Nanobody swaps against the YokE-like PH domain-containing protein from Paracholeplasma

A glutamate stood on a helix of the target, the YokE-like PH domain-containing protein from Paracholeplasma, beside an exposed strand and within reach of two loops of the starting nanobody. All structures and binding outcomes here were computed, not measured.

Target sequence: MKVNELIDQIKQTSDYSGNKPTYIGILPNDGGIINTFPQAILTFDETTFNVYLFDGLIRLKYAGENYRFSFSDLREIELGKYNFKERYIKLVFSDTRFIAFNYRLKVKDFDVQKENIEAFIDKLEQISTSSN

Starting nanobody: QVQLVESGGGLVQAGGSLRLSCAASGFTFSIYETAWYRQAPGKEREWVAAIGTLFGSTKYADSVKGRFTISRDNAKNTVYLQMNSLKPEDTAVYYCYVETRGDYWGQGTQVTVSA

Structure prediction before any mutation:
């Protein structure tokens, strides 16, 4: 499975928006907005970020399930280590719901992964420091 | 220039207590999970505890649950490890750790627990 093929599936619809796609894995934790473990693509722009969910295990398929969130709705941000090779981001919104996901810095045949997720983290850091 | 500076280590008798501190700078401390690791002589460095940014977001290795408490003070950019009921097997160099763009470790602080 190649990440660029997943991005292409979304782009064959009218759903795709934002920039700097990143391959992520959803973590439902206890009570997250998304309560299963789908693989997903993350994009963002100045005001929003988008999560596009994929069905399946062997051949991932985009069937139209996506979420759009506003950065202005974030109340809490947590970045950390998920396991030996993966890191996590947890985002809690003003209504107390949350989304969490893991990611790797390197993904086979997707060279922009590190650059793109680091840009997303830069945006999160800007939001955190500007609230002072 | 991420920096982590541990303090509070020392020599203590079994059953005693110590409080470790880790002062952080050079990154946005308030949004990153921070952890303590330890390394005993001749052993691999092992994870001890971690704290996220949310209430109730603490995690502990089984060997320290109920005895150690991790906490943080975002106003002081500091994470703490309160170590109670210390045992000789807790003897190790204790390291503060954060993973931002890279892996960052403090210099370590020695904890020695005598029988």

That glutamate was the target's Glu125. Numbering ran sequentially along each chain, not by an antibody scheme. Every swap was made in the binder, and each mutant was built on and compared with the baseline, the best design up to that point.

The first mutant, glutamate 33 to glycine in CDR1, was predicted to bind less strongly than the baseline. Glu33 had paired its backbone with the target's Leu79, hydrogen-bonded to the Lys81 backbone and to Tyr88, and packed against Tyr88. The mutant had no reliable pose. Glycine probably gave up the side-chain contacts and loosened the backbone.

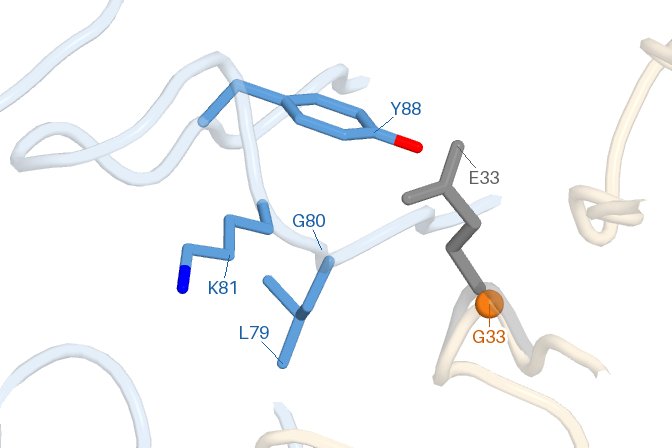
Glutamate 33 to glycine near the target's Leu79, Lys81 and Tyr88, with the old side chain gray, the new one orange and target residues blue. Here and below, any dashes link polar atoms that lie close in one sampled model; the text follows the consensus of the predictions, so the two can differ.

For glutamate 33 to leucine, the model gave severely impaired binding. It could not place the binder with confidence. Leucine offered bulk but no side-chain hydrogen bonds, so both swaps suggested that this position needed its polar tip.

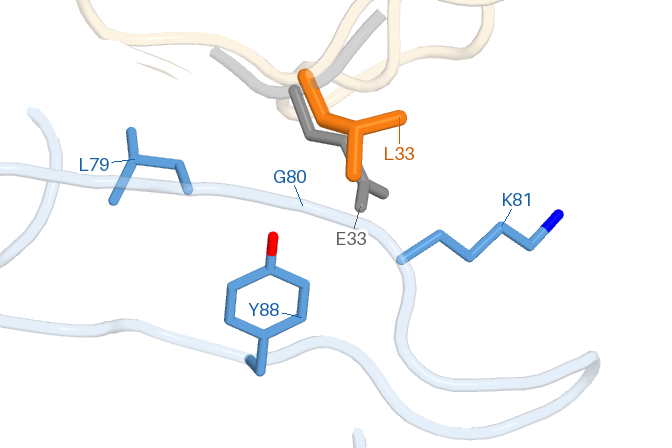
Glutamate 33 to leucine, with the target's Leu79, Gly80, Lys81 and Tyr88.

Changing tyrosine 97 to lysine, at the base of CDR3, was expected to make binding weaker. Tyr97 had only grazed the target's Lys81, and the mutant's pose was uncertain. So slight a contact did not explain the loss.

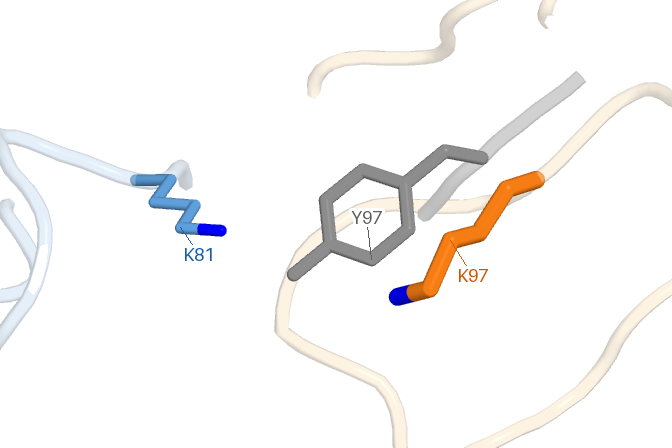
Tyrosine 97 to lysine, with the target's Lys81.

Tyrosine 32 to phenylalanine in CDR1 was harmful to predicted binding. Tyr32 had rested on the target's Leu79 and hydrogen-bonded to Glu125. No dependable pose emerged, but the swap removed only the hydroxyl, which implied that its bond to the helix mattered.

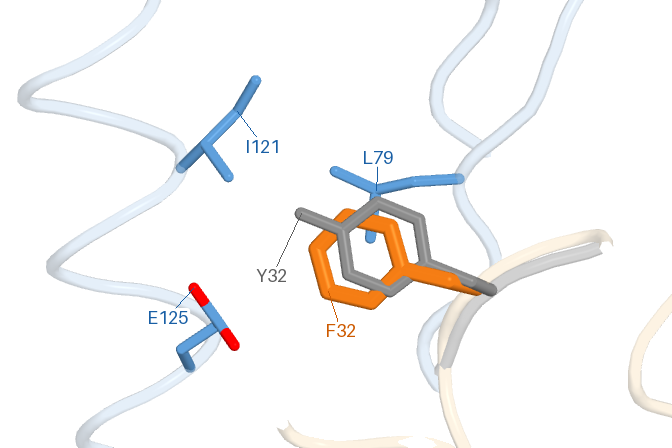
Tyrosine 32 to phenylalanine, with the target's Leu79, Ile121 and Glu125.

The threonine 28 to serine mutant, also in CDR1, was predicted to bind far less strongly. Thr28 had brushed the target's Glu125, Ser128 and Thr129, and the serine version found no settled position. These faint contacts hardly accounted for such a cost from one methyl group.

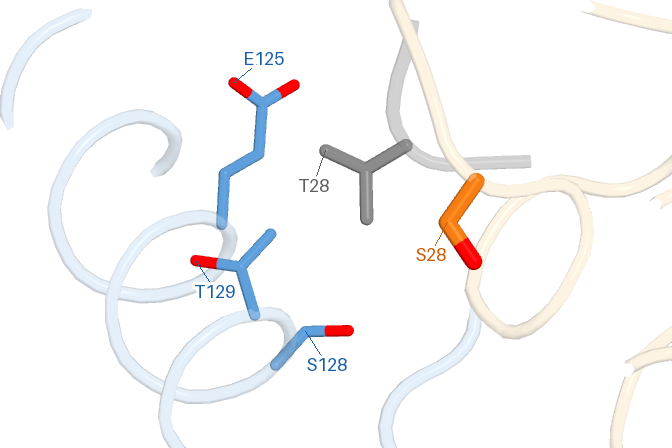
Threonine 28 to serine, with the target's Glu125, Ser128 and Thr129.

With threonine 100 to alanine and arginine 101 to leucine together in CDR3, modelled binding was badly impaired. The Thr100 backbone had hydrogen-bonded to the target's Arg87, while Arg101 had packed on Glu118 and formed salt bridges with Asp122 and Glu125. The new pose was unreliable. Losing a positive charge against this acidic helix was a plausible cause, though neither swap was tested alone.

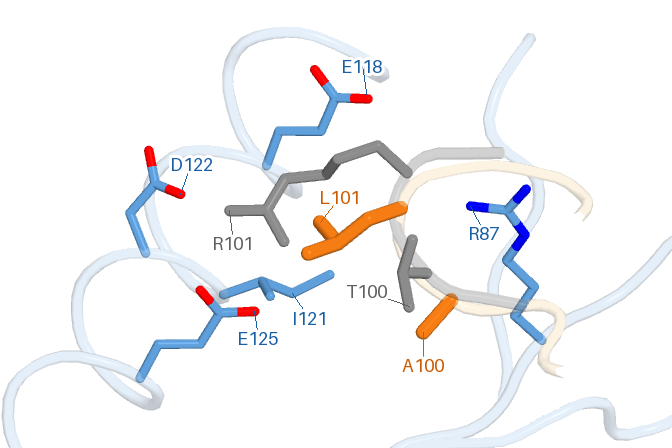
Threonine 100 to alanine and arginine 101 to leucine, laid onto the baseline pose, with the target's Arg87, Glu118, Asp122 and Glu125.

Introducing tyrosine 97 to leucine was expected to weaken binding. As with lysine, the binder could not be placed reliably. Since Tyr97 scarcely reached the target's Lys81, its ring may instead have supported the nanobody's own loop.

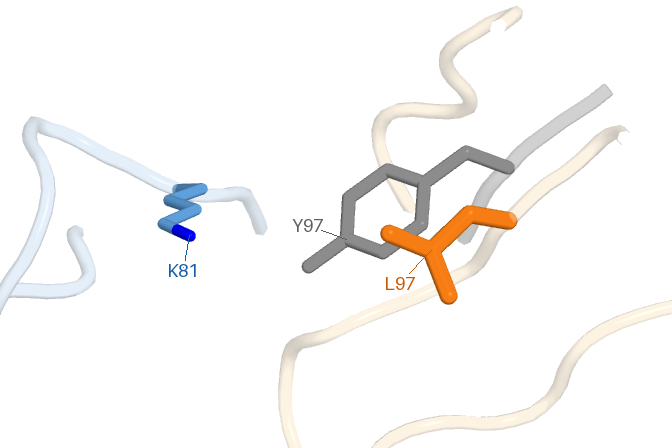
Tyrosine 97 to leucine, with the target's Lys81.

In the prediction, glycine 52 to glutamate in CDR2 was very harmful. Gly52 had lain just within reach of the target's Glu78, and the mutant lacked a credible pose. There may have been no room for a side chain, with like charges perhaps adding to the strain.

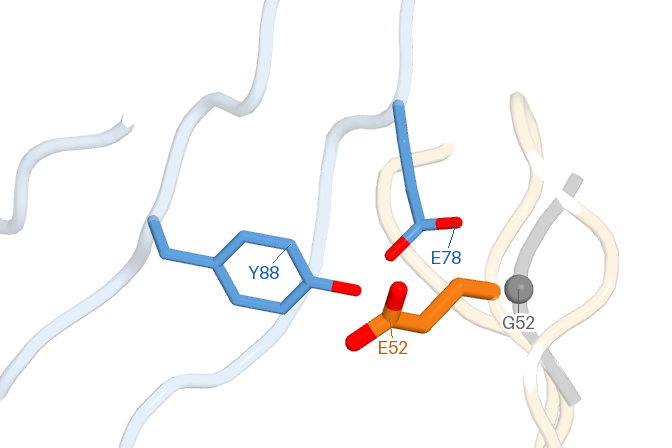
Glycine 52 to glutamate, laid onto the baseline pose, with the target's Glu78 and Tyr88.

The glutamate 99 to aspartate mutant in CDR3 was predicted to bind more strongly, and became the baseline. Asp99 kept the packing and salt bridge with the target's Arg87 and also packed on Lys81. The binder's Asp103 gained a salt bridge to Lys81 and its Arg101 reached Ile121, while the hydrogen bonds from Glu33 to the Lys81 backbone and from Thr100 to Arg87 were lost. The shorter acid seemed to seat the loop better against these basic residues.

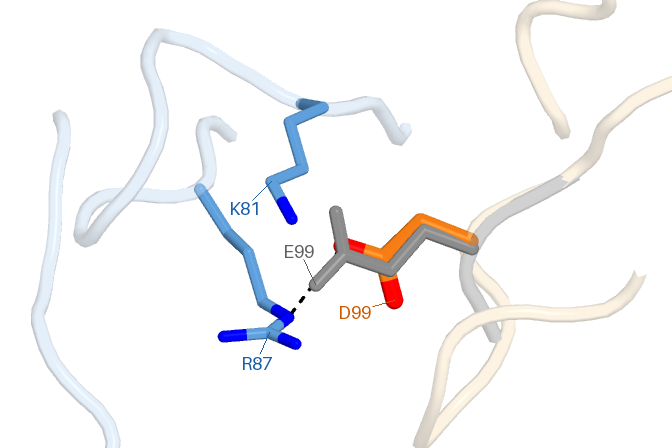
Glutamate 99 to aspartate, with the target's Lys81 and Arg87.

For glycine 52 to histidine, the model returned greatly impaired binding. Glycine's marginal contact with the target's Glu78 gave way to an unresolved pose. Histidine carried no negative charge, so crowding or a need for glycine's backbone flexibility better fitted both swaps here.

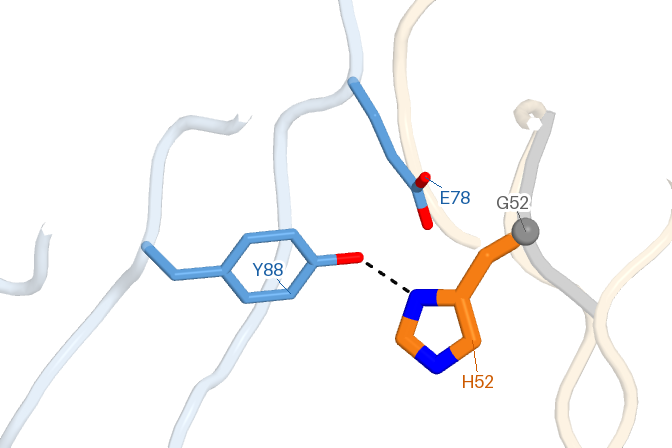
Glycine 52 to histidine, with the target's Glu78 and Tyr88.

Swapping leucine 54 to isoleucine in CDR2 was expected to make binding tighter, and it was carried forward. Both residues packed on the target's Glu76, Glu78, Lys90 and Val92 and made a backbone hydrogen bond to Glu78. The unchanged contacts did not explain the gain, though isoleucine's branching may have suited this strand surface.

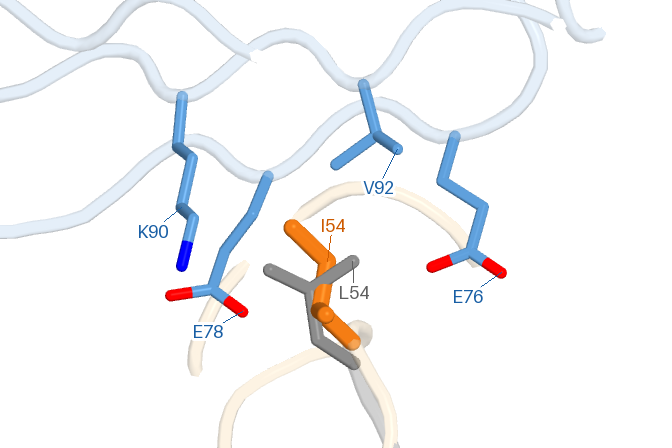
Leucine 54 to isoleucine, with the target's Glu76, Glu78, Lys90 and Val92.

Serine 30 to histidine in CDR1, combined with tyrosine 97 to arginine, was harmful to computed binding. His30 packed on the target's Ser128, which Ser30 now only skimmed, and Arg97 held no lasting contact. The binder's Thr28 shifted from Glu125 to Thr129, Glu33 gained packing on Gly80, and Thr53 gained a hydrogen bond to Glu78. However, Asp99 lost its packing and salt bridge with Arg87, which may have outweighed those gains. Neither swap could be singled out.

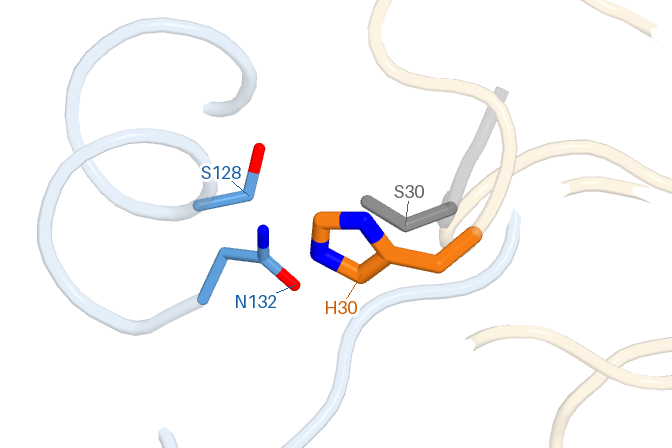
Serine 30 to histidine, with the target's Ser128 and Asn132.

The threonine 53 to aspartate mutant in CDR2 was predicted to bind much less strongly. Thr53 had hydrogen-bonded to the target's Ile77 backbone and, through its own backbone, to Glu78. No trustworthy pose remained. Aspartate probably could not replace the hydroxyl as a donor, and it brought negative charge to an acidic stretch.

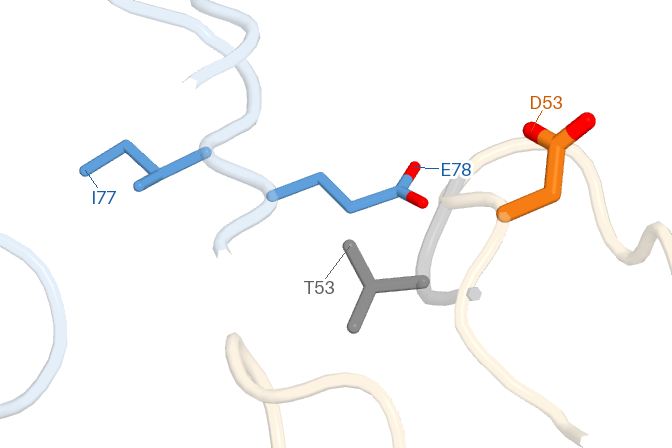
Threonine 53 to aspartate, with the target's Ile77 and Glu78.

Modelling isoleucine 31 to threonine in CDR1 gave sharply impaired binding. Thr31 kept the packing on the target's Ile77 and Leu79 and the backbone pairing with Leu79, and added a hydrogen bond to Ser128, but no longer packed on Glu125. The binder's Tyr32 gained packing on Glu125, while Thr28 lost it and Arg101 left Glu118. A new hydrogen bond apparently could not replace nonpolar bulk between strand and helix.

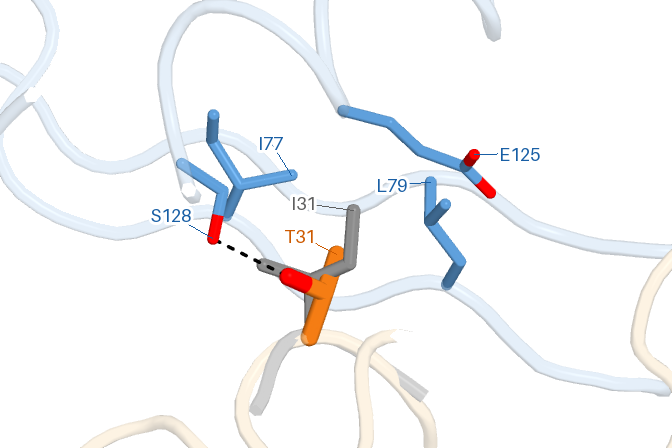
Isoleucine 31 to threonine, with the target's Ile77, Leu79, Glu125 and Ser128.

Adding threonine 28 to serine and glutamate 33 to leucine together was expected to make binding far weaker. Thr28 had by now packed on the target's Glu125, and Glu33 still held Leu79 and Tyr88. The pose became uncertain, as it had with each swap alone on the starting design.

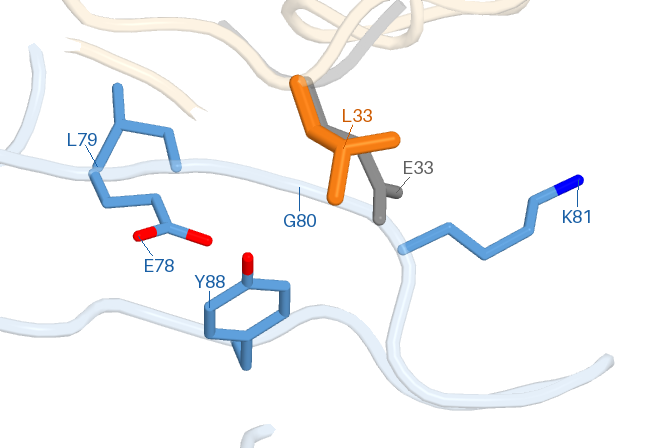
Glutamate 33 to leucine, with the target's Glu78, Leu79, Lys81 and Tyr88.

Threonine 28 to isoleucine with threonine 100 to arginine was beneficial to predicted binding, and the pair entered the baseline. Ile28 kept the packing on the target's Glu125, and Arg100 formed a salt bridge to it where threonine had hardly reached. The binder's Ile31 gained packing on Ser128 and Tyr32 on Glu125, while Arg101 left Ile121. Extra positive charge plausibly suited the acidic helix, but the credit could not be divided between the swaps.

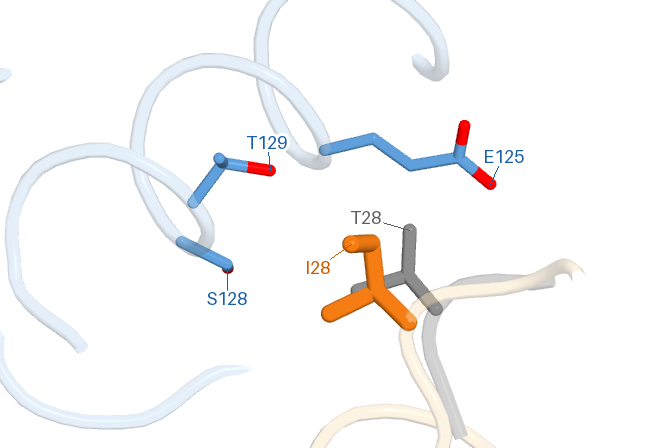
Threonine 28 to isoleucine, with the target's Glu125, Ser128 and Thr129.

The mutant with tyrosine 32 to aspartate and isoleucine 54 to valine was predicted to bind far less strongly. Tyr32 had packed on the target's Leu79 and Glu125 and hydrogen-bonded to the latter, while Ile54 had covered Glu76, Ile77, Glu78, Lys90 and Val92. No convincing pose was found. Aspartate removed the ring and put an acid near Glu125, and valine offered less surface, so either or both could have been responsible.

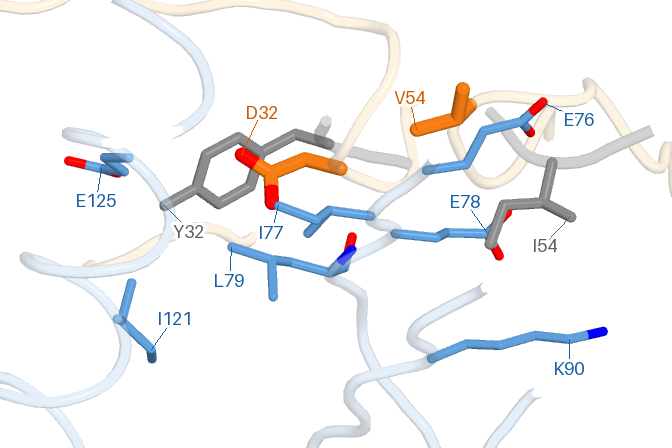
Tyrosine 32 to aspartate and isoleucine 54 to valine, laid onto the baseline pose, with the target's Glu76, Glu78, Leu79, Lys90 and Glu125.

For aspartate 103 to glutamate in CDR3, modelled binding was essentially unaltered, and the baseline stayed. Either acid formed the salt bridge with the target's Lys81, suggesting that length mattered little here. The binder lost packing from Ile31 to Ser128 and from Asp99 to Arg87, and Glu33's regained bond to the Lys81 backbone, at no evident cost.

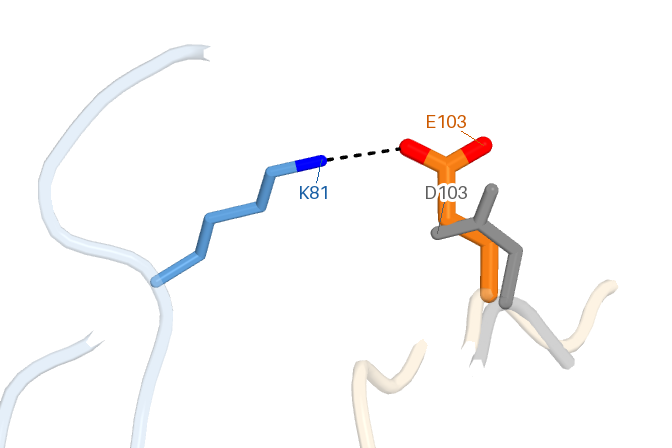
Aspartate 103 to glutamate, with the target's Lys81.

The best design carried threonine 28 to isoleucine, leucine 54 to isoleucine, glutamate 99 to aspartate and threonine 100 to arginine. It was predicted to bind far better than the start, with moderate confidence in its interface.

Final nanobody: QVQLVESGGGLVQAGGSLRLSCAASGFIFSIYETAWYRQAPGKEREWVAAIGTIFGSTKYADSVKGRFTISRDNAKNTVYLQMNSLKPEDTAVYYCYVDRRGDYWGQGTQVTVSA

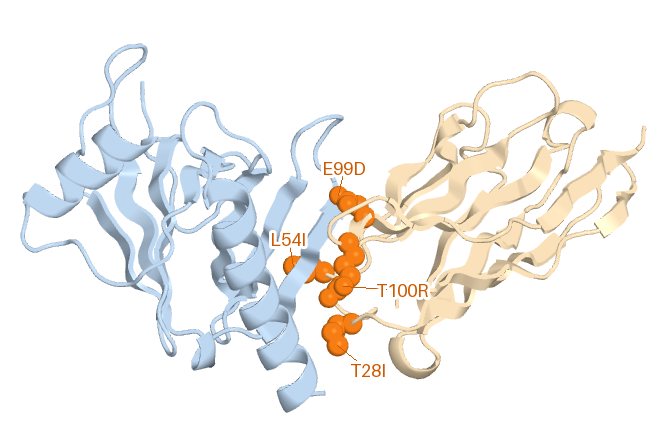
The final complex, with the target pale blue, the binder pale orange and side chains that differ from the start as orange spheres.

Along the target's strand from Glu76 to Lys81, the predictions favored backbone pairing supported by particular binder side chains: nonpolar Ile31 against Ile77 and Leu79, polar Glu33 beside Lys81 and Tyr88, the Thr53 hydroxyl at the Ile77 backbone, and Ile54 reaching Lys90 and Val92. At the acidic helix, they favored the binder's Tyr32 hydroxyl and Ile28 against Glu125, with Arg100 bridging to Glu125 and Arg101 to both Asp122 and Glu125, although positions 28, 100 and 101 owed that support largely to paired swaps. The target's Lys81 and Arg87 were best met by acids, a short one at binder position 99 and either length at 103. The predictions argued against adding a side chain at the binder's Gly52, putting acids at 32 or 53, shrinking 28 or 31, stripping the polar groups from 32 or 33, and replacing Tyr97, little as it touched the target.